# Fitting an antibody to octopus mL38

A surface that mixes oily side chains with charged and polar groups poses a chemical problem: a binder must cover the first kind without stripping water from the second and leaving them unpaired. Our example is large ribosomal subunit protein mL38 from the octopus family, Octopodidae, possibly just one domain of it. The binder is an antibody Fv, made of heavy and light variable domains. All structures and binding effects here come from computation, and none is measured.

Target: MSENIQIRYGNTEVHPGMNLTPSMTKHQPHIKFEAEANSYYTLIMNDADFPSHSDQKMSEFQHWLIVNIPGSDLSRGDVLTEYVGPLPNKGSGYHRYVFMLYKQSKGKMEFRGERRINNRTSDGRKAYNLMDFARKHSLVEPVYGNFFQSEWDESVPKVYEQMKM

Starting antibody: VH: QVQLKQSGPGLVQPSQSLSITCTVSGFSLTKYHVHWVRQSPGKGLEWLGVIFTDGATSYNTPFTSRLSINKDNSKSQVFFKMNSLQSNDTAIYYCARRERPDGELIAYWGQGTLVTVSA VL: DILLTQSPVILSVSPGERVSFSCRASQSYLLFLHWYQQRTNGSPRLLIKYVSYLESGIPSRFSGSGSGTDFTLSINSVESEDIADYYCQQDYKYPWTFGAGTKLELK

Co-folded model of the target and the binder:
């Protein structure tokens, strides 16, 4: 059994600490993991180093959130935050883009009080507190993870325009 | 071949200052950050701080008032200075380098400098 | 601060035995846990990075695993050169922290 979420951007499989560009990770990846058939999962992708690795005061920046994933079928999950690829500022160095998967110990759940964030706004994505979210919804069983690093490239300004930033 | 070679004294009197020079080879201080970690019987391994490639520093909170890390890129040397030593500062002090320039992971360690603060 | 709790304090084994070291974290951070070996009078040596990835030059008898907050380092057949202290470490956020270590010794 893999200890990590299997993540693939096009033909590139992510290994922990791998460097990928914002261009390569512009669109949501294919995700694969070993799931228990009658279980539900929460998938989170965050930037751990926002606005930079040396200045993490606005961390985390939420890039993707899917709740109530039945087994391994992401397409049947409830997308609370639509995917937006890495958007590291020019000169801010490499950022860690962390995927975490939680097994929902209480099965299918209501995620009361959570907003829905589309891929055209950064509102609600900055200074995201993963630990508070996990505590609020009793997400006590993180089971898989993976990450890559990314720094600014020429595609980032367009992502900023998309996000109205 | 990556190497970090440490100098420094073995015995320090209470309230005095500690200075250790870490001389690096096989890499450039303009490309890699350098970390400092100490190992003591009382607190085990303890991260002290980092000097970044641009010369900025970040120190662990208990040490901010008495720790100073500087470097000379052209001499490939990092200078560790800590003031006001007490007996509980007795430890082996290490300089260390990350595996990659922009990653977090420490992978290369100096040989360590044993510092004893007399009671 | 993120606390790392290692157990047991000491493992006593015979050569050829399988051994496992435990590290429990106070926060969830599946990936940013690493294992170091330290022989007597030596500097720490990176063994396992990101939970389960062997550092270059580390023998395949070493392995790492974990999920959530529970992490394990294993040696599938202990050799005499493996007698050392073993530490887990996290670099998810500052300050970076280490476990208190587990000593591996020969019976």
């Amino acid at each position: 059994m893999s200890e990590n979420i299997q993540i693939r951007y096009g033909n590139t499989e992510v290994h922990p600490g791998m460097n990928l560009t914002p261009s390569m990770t512009k669109h949501q990846p294919h995700i694969k993991f070993e799931a228990e058939a009658n279980s539900y999962y929460t998938l989170i992708m965050n930037d751990a180093d926002f606005p930079s690795h040396s200045d993490q005061k606005m961390s985390e920046f939420q890039h993707w959130l899917i709740v109530n994933i039945p087994g391994s079928d992401l397409s049947r999950g409830d997308v609370l935050t639509e995917y937006v690829g890495p958007l590291p500022n020019k000169g801010s160095g490499y950022h860690r883009y962390v995927f975490m998967l939680y097994k929902q110990s209480k099965g299918k759940m209501e995620f009361r009080g959570e907003r829905r964030i589309n891929n055209r706004t950064s509102d609600g994505r900055k200074a995201y507190n993963l630990m508070d979210f996990a505590r609020k919804h009793s997400l006590v069983e993180p089971v898989y993870g993976n990450f890559f690093q990314s720094e600014w490239d020429e595609s980032v300004p367009k992502v900023y325009e998309q996000m109205k930033m | 071949q990556v190497q970090l070679k440490q100098s420094g004294p073995g015995l320090v009197q209470p309230s005095q200052s500690l200075s250790i020079t870490c001389t690096v080879s096989g890499f450039s201080l303009t490309k890699y950050h350098v970390h400092w970690v100490r190992q003591s019987p009382g607190k085990g391994l303890e991260w002290l701080g980092v000097i970044f490639t641009d010369g900025a520093t970040s120190y662990n909170t208990p040490f901010t008032s008495r720790l100073s890390i500087n470097k000379d890129n052209s001499k490939s040397q990092v200078f560790f200075k800590m003031n006001s030593l007490q007996s509980n500062d007795t430890a082996i002090y290490y300089c260390a380098r990350r595996e990659r320039p922009d990653g977090e992971l420490i992978a290369y360690w100096g040989q360590g400098t044993l510092v004893t603060v007399s009671a | 601060d993120i606390l790392l709790t290692q157990s047991p304090v000491i493992l006593s084994v015979s050569p050829g035995e399988r051994v496992s070291f435990s590290c429990r974290a106070s926060q969830s951070y599946l990936l940013f846990l690493h294992w170091y070996q330290q022989r007597t009078n030596g500097s720490p040596r990176l063994l396992i990075k990101y939970v389960s990835y062997l550092e270059s030059g580390i023998p395949s008898r070493f392995s790492g695993s974990g999920s959530g907050t529970d992490f394990t380092l294993s040696i599938n057949s202990v050799e005499s050169e493996d007698i050392a202290d073993y530490y887990c470490q996290q670099d998810y956020k500052y300050p970076w922290t280490f476990g208190a270590g587990t000593k591996l010794e020969l019976k």

Residues are numbered sequentially along each chain, without an antibody numbering scheme. Each trial makes one replacement in the working design, the best so far, and is compared with it.

## Light S52→A

On this prediction, light S52→A would make binding about the same. The serine, in CDR-L2, only grazes target E3, and alanine has no lasting contact. A few contacts shift elsewhere, but the hydroxyl seems to contribute little. The starting antibody remains the working design.

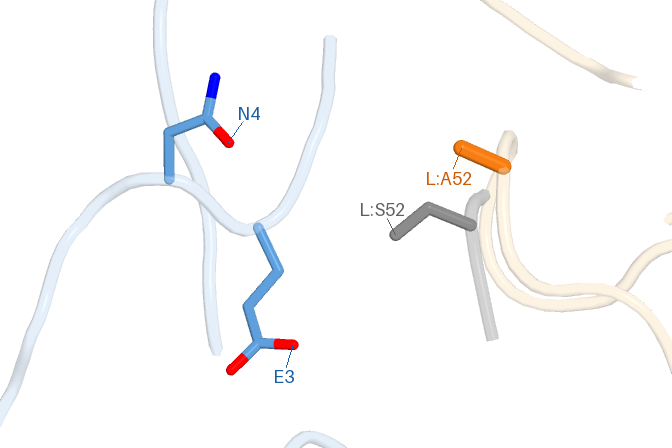
Light S52→A near target E3 and N4, with the old side chain gray, the new one orange and target residues blue. Dashes in these pictures mark polar contacts in a single prediction; some don't hold up in repeat predictions, and the text doesn't count them.

## Light L31→P

With light L31→P, the binder is expected to bind far more tightly. In CDR-L1, proline lies against the same strand residues as leucine: target G145, N146 and F147. Nearby, light Y29 gains packing against target L130 and M131, while heavy R100 loses a hydrogen bond to target N19.

Proline's ring restricts the backbone, so it may hold the loop in a shape that suits this surface and brings Y29 into play. The replacement enters the working design.

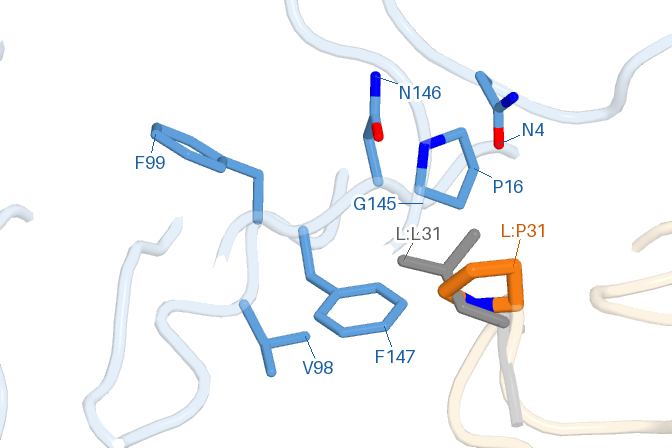
Light L31→P with target residues including P16, G145, N146 and F147.

## Heavy A56→K

Bearing heavy A56→K, the binder is predicted to bind the target with essentially unchanged strength. The alanine, in CDR-H2, has no stable contact, and lysine merely brushes target S54. Its charge probably stays in water, and the working design keeps alanine.

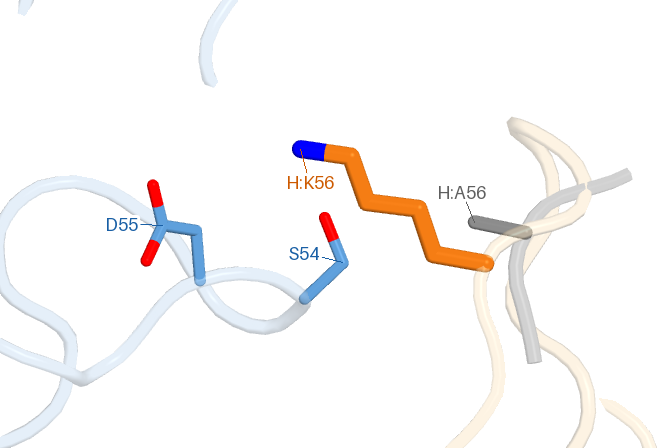
Heavy A56→K near target S54 and D55.

## Heavy S58→R

In this model, heavy S58→R appears to leave the binder worse at binding the target. This CDR-H2 serine makes no steady contact, while arginine just reaches target S54 and Q56. Such faint contacts do not explain the loss, and the replacement is dropped.

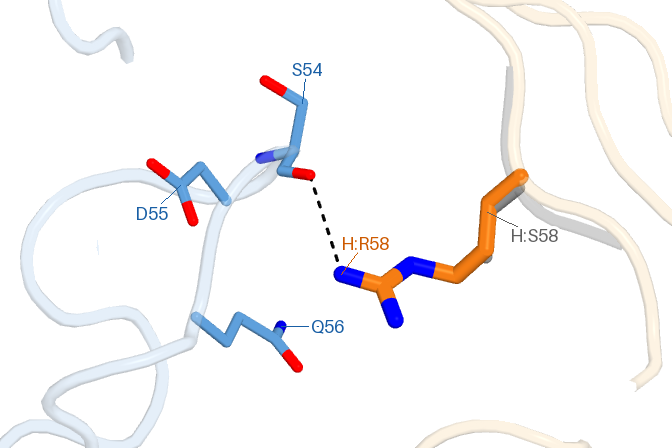
Heavy S58→R beside target S54, D55 and Q56.

## Heavy R100→Q

The prediction is that heavy R100→Q would weaken binding. From CDR-H3, arginine hydrogen-bonds to the backbone of target G17, whereas glutamine finds no lasting partner. Glutamine can also donate hydrogen bonds, but it is shorter and uncharged, and may simply fall short of this loop. Arginine stays.

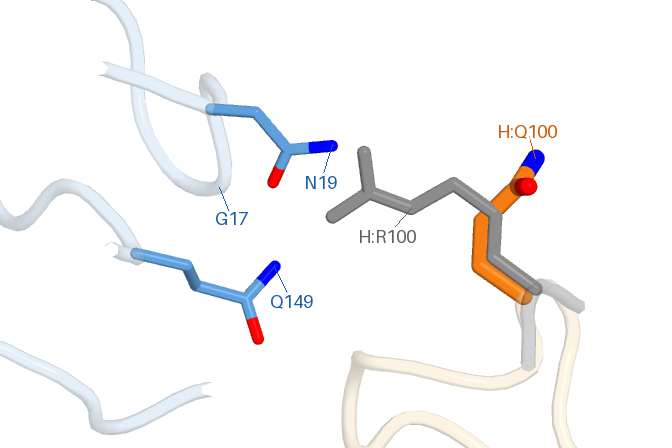
Heavy R100→Q with target G17, N19 and Q149.

## Light L30→E

With light L30→E, the binder is expected to bind far less tightly. The leucine, in CDR-L1, rests against target P142 and Y144. The glutamate variant cannot be placed on the target with confidence, so its contacts are unknown. A plausible cause is the cost of burying a carboxylate against nonpolar rings. Leucine is retained.

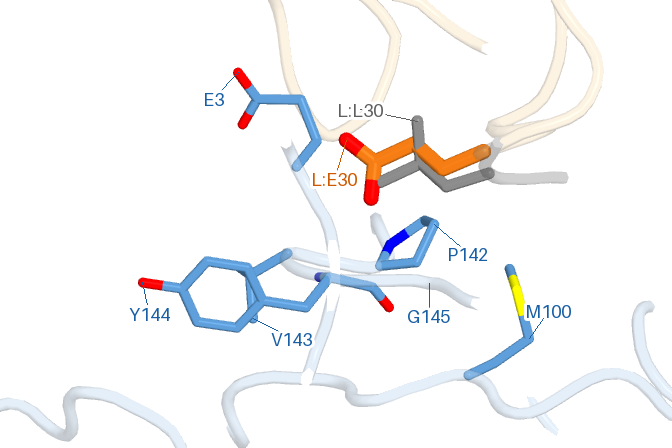
Light L30→E, laid onto the working design's pose, with target residues including P142, V143 and Y144.

## Light L30→G

Carrying light L30→G, the binder is modelled as binding less strongly. Leucine's packing on target P142 and Y144 gives way to glancing contact with target M100 and G145. Light S67 gains contact with target V143, but the heavy chain loses contacts, including those to target H53 and S54.

Glycine adds no charge, so the two replacements together suggest that leucine's hydrophobic bulk is itself useful. The working design is unchanged.

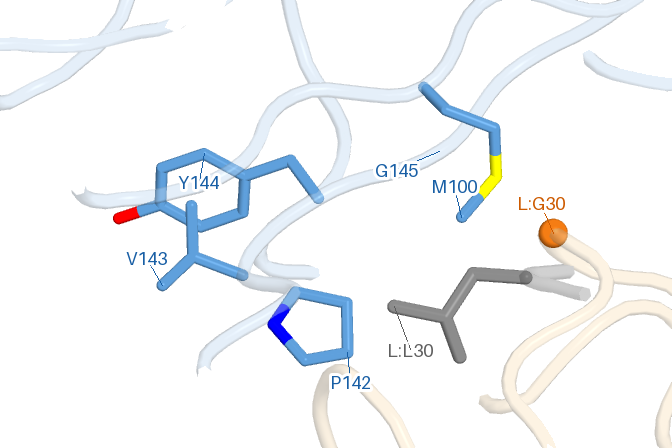
Light L30→G beside target M100 and P142 through G145.

## Light Y92→F

In this model, light Y92→F appears to leave the binder much worse at binding. This CDR-L3 tyrosine packs against target A48, hydrogen-bonds to target E60, and uses its backbone to bond to target R96. Phenylalanine preserves the packing and the backbone bond but loses the bond to E60. Light L30 also slips off target P142.

The two side chains differ only by a hydroxyl, which points to its pairing with the E60 carboxylate as an anchor. Tyrosine stays.

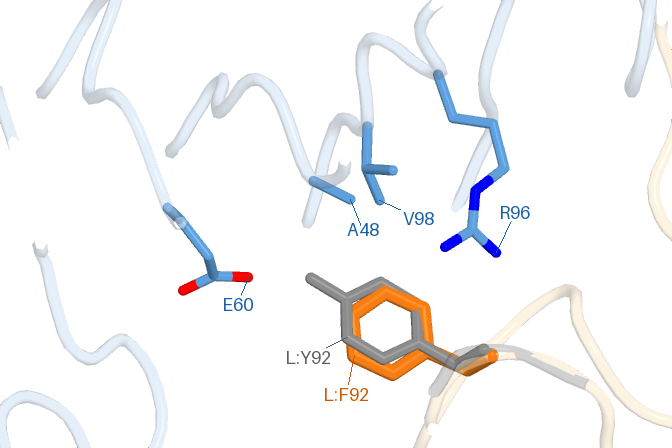
Light Y92→F among target A48, E60, R96 and V98.

## Heavy E104→K

On this prediction, heavy E104→K would make binding weaker. The CDR-H3 glutamate sits near the like charge of target D49, but it forms a salt bridge with target R96, hydrogen-bonds to target H53 and packs against both. Lysine still lies against R96, now positive beside positive. The salt bridge and hydrogen bond vanish, as does heavy R98's bond to H53.

Pairing with R96 and H53 evidently outweighs any repulsion from D49, so weigh all of a charge's neighbours before reversing it. Glutamate is kept.

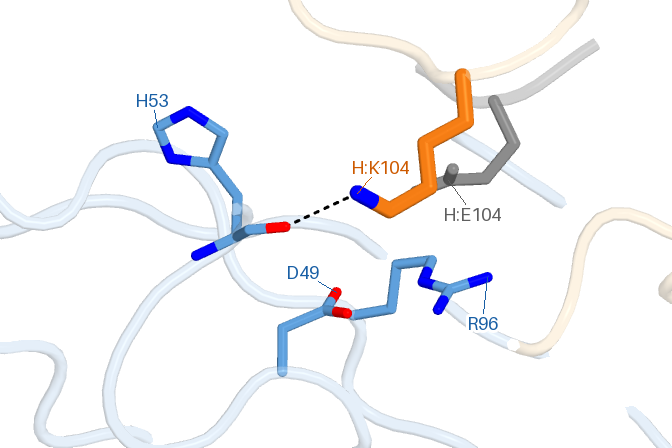
Heavy E104→K with target D49, H53 and R96.

## Light S28→Y

With light S28→Y, we expect the binder to bind less tightly. The CDR-L1 serine only skims target M100, M131 and P142. Tyrosine packs against M100 and P142, but the adjacent light Y29 loses contact with target L130. The larger ring may gain its contacts by disturbing a neighbour's fit, and it is not carried forward.

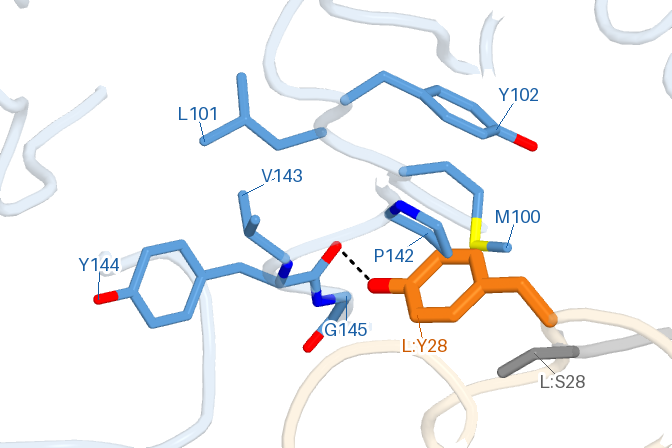
Light S28→Y with target residues including M100 and P142.

## Light Y29→A

Bearing light Y29→A, the binder is predicted to bind less strongly. The tyrosine reaches from CDR-L1 to the helical target residues L130 and M131. Alanine keeps neither contact, and light Y92 also loses its packing on target A48. This hydrophobic patch seems to reward a large side chain, so tyrosine remains.

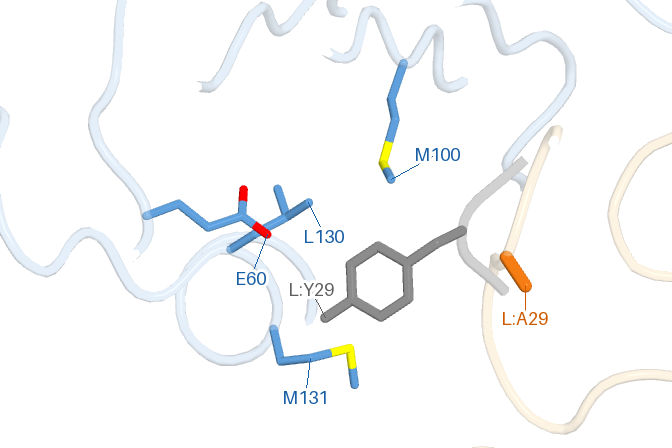
Light Y29→A with target E60, M100, L130 and M131.

## Heavy R98→N

In this model, heavy R98→N appears to leave the binder better at binding the target. The arginine, at the base of CDR-H3, hydrogen-bonds to target H53, while asparagine has no steady target contact.

The gains lie elsewhere. Heavy F52 now packs against H53, the backbone of heavy D102 hydrogen-bonds to it, and heavy R100 packs against target G17. D102 gives up bonds to target N19 and Q149. Removing the long, charged side chain may let the neighbours settle more favorably around H53. This replacement joins light L31→P in the working design.

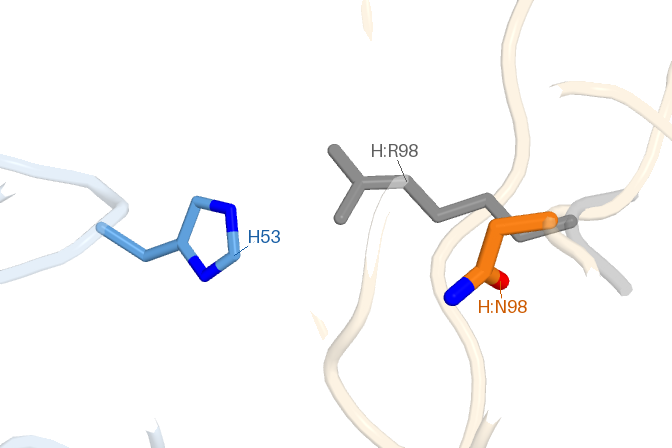
Heavy R98→N near target H53.

## Heavy R100→V

The model predicts that heavy R100→V would make binding weaker. Arginine now both packs against target G17 and bonds to its backbone. Valine only grazes target Q149, and light Y94 loses contact with target Q56. Neither polar glutamine nor nonpolar valine stands in for arginine, suggesting a need for both reach and a hydrogen-bond donor. Arginine is retained.

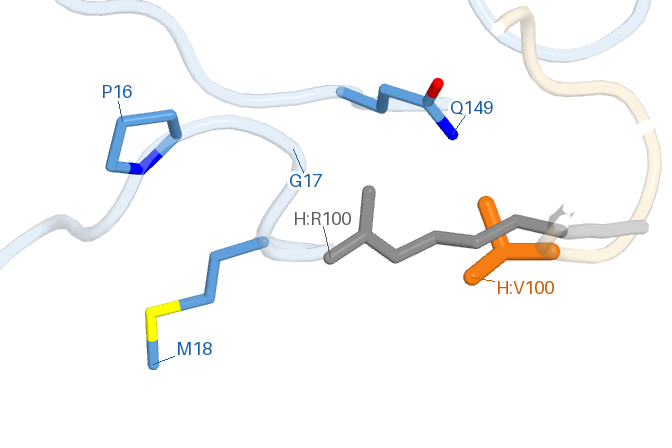
Heavy R100→V with target P16, G17, M18 and Q149.

## Heavy F52→E

With heavy F52→E, the binder is expected to bind much less tightly. The CDR-H2 phenylalanine covers target H53 and S54. Glutamate trades that packing for a hydrogen bond to H53. Light L30 gains contact with target M100, but heavy D102 loses its backbone bond to H53 and light Y94 leaves target Q56.

The new bond apparently cannot repay the loss of a broad aromatic face, and the charge may be costly to shield from water. Phenylalanine stays.

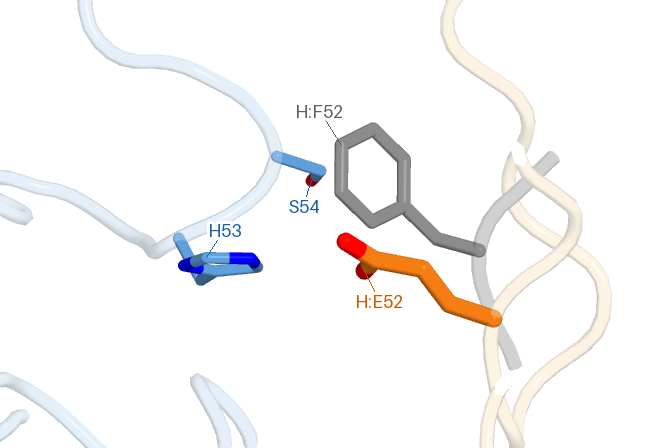
Heavy F52→E beside target H53 and S54.

## Light Y50→S

Carrying light Y50→S, the binder is predicted to bind far less strongly. The CDR-L2 tyrosine lies against target P16 and F147. Serine keeps only the P16 contact, and light L30 loses its packing on target P142. Both residues carry a hydroxyl, so the missing ring is the likely cause. The working design keeps tyrosine.

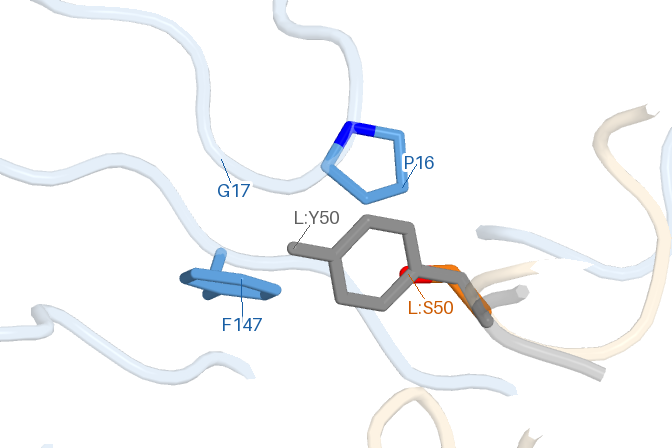
Light Y50→S with target P16, G17 and F147.

## What this target wants from a binder

The best design overall carries light L31→P and heavy R98→N. It is predicted to bind far more strongly than the starting antibody, and its interface is modelled with confidence.

Final antibody: VH: QVQLKQSGPGLVQPSQSLSITCTVSGFSLTKYHVHWVRQSPGKGLEWLGVIFTDGATSYNTPFTSRLSINKDNSKSQVFFKMNSLQSNDTAIYYCARNERPDGELIAYWGQGTLVTVSA VL: DILLTQSPVILSVSPGERVSFSCRASQSYLPFLHWYQQRTNGSPRLLIKYVSYLESGIPSRFSGSGSGTDFTLSINSVESEDIADYYCQQDYKYPWTFGAGTKLELK

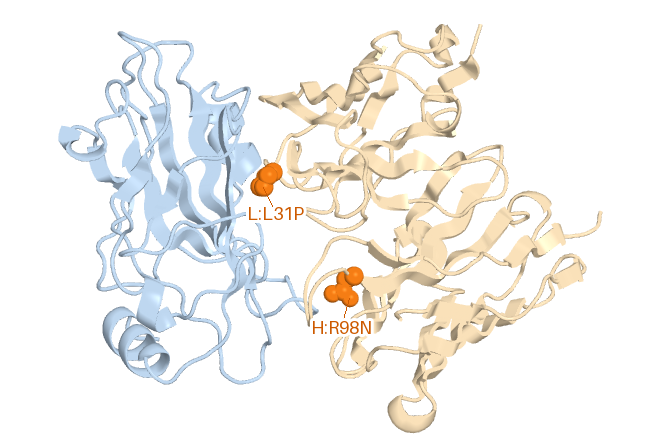
The final complex, with the target pale blue, the binder pale orange and side chains that differ from the start as orange spheres.

The predictions favor a well-fitted, largely hydrophobic light-chain surface. That means proline at light 31 against target G145 through F147, leucine at light 30 against target P142 and Y144, and aromatic rings at light 29 for target L130 and M131 and at light 50 for target P16 and F147. Heavy F52 supplies another ring, over target H53 and S54.

They also favor specific polar pairings: the hydroxyl of light Y92 with target E60, the carboxylate of heavy E104 with target R96 and H53, and the long donor of heavy R100 with the backbone of target G17. At heavy 98, the smaller, neutral asparagine is preferred to arginine.

The predictions argue against shrinking the packing residues, placing acids at light 30 or heavy 52, reversing the charge at heavy 104, and adding tyrosine at light 28 or arginine at heavy 58. Light 52 and heavy 56 tolerate the replacements tried, without benefit. Throughout, judge a replacement by its neighbours too, since both predicted improvements come with new contacts made by other residues.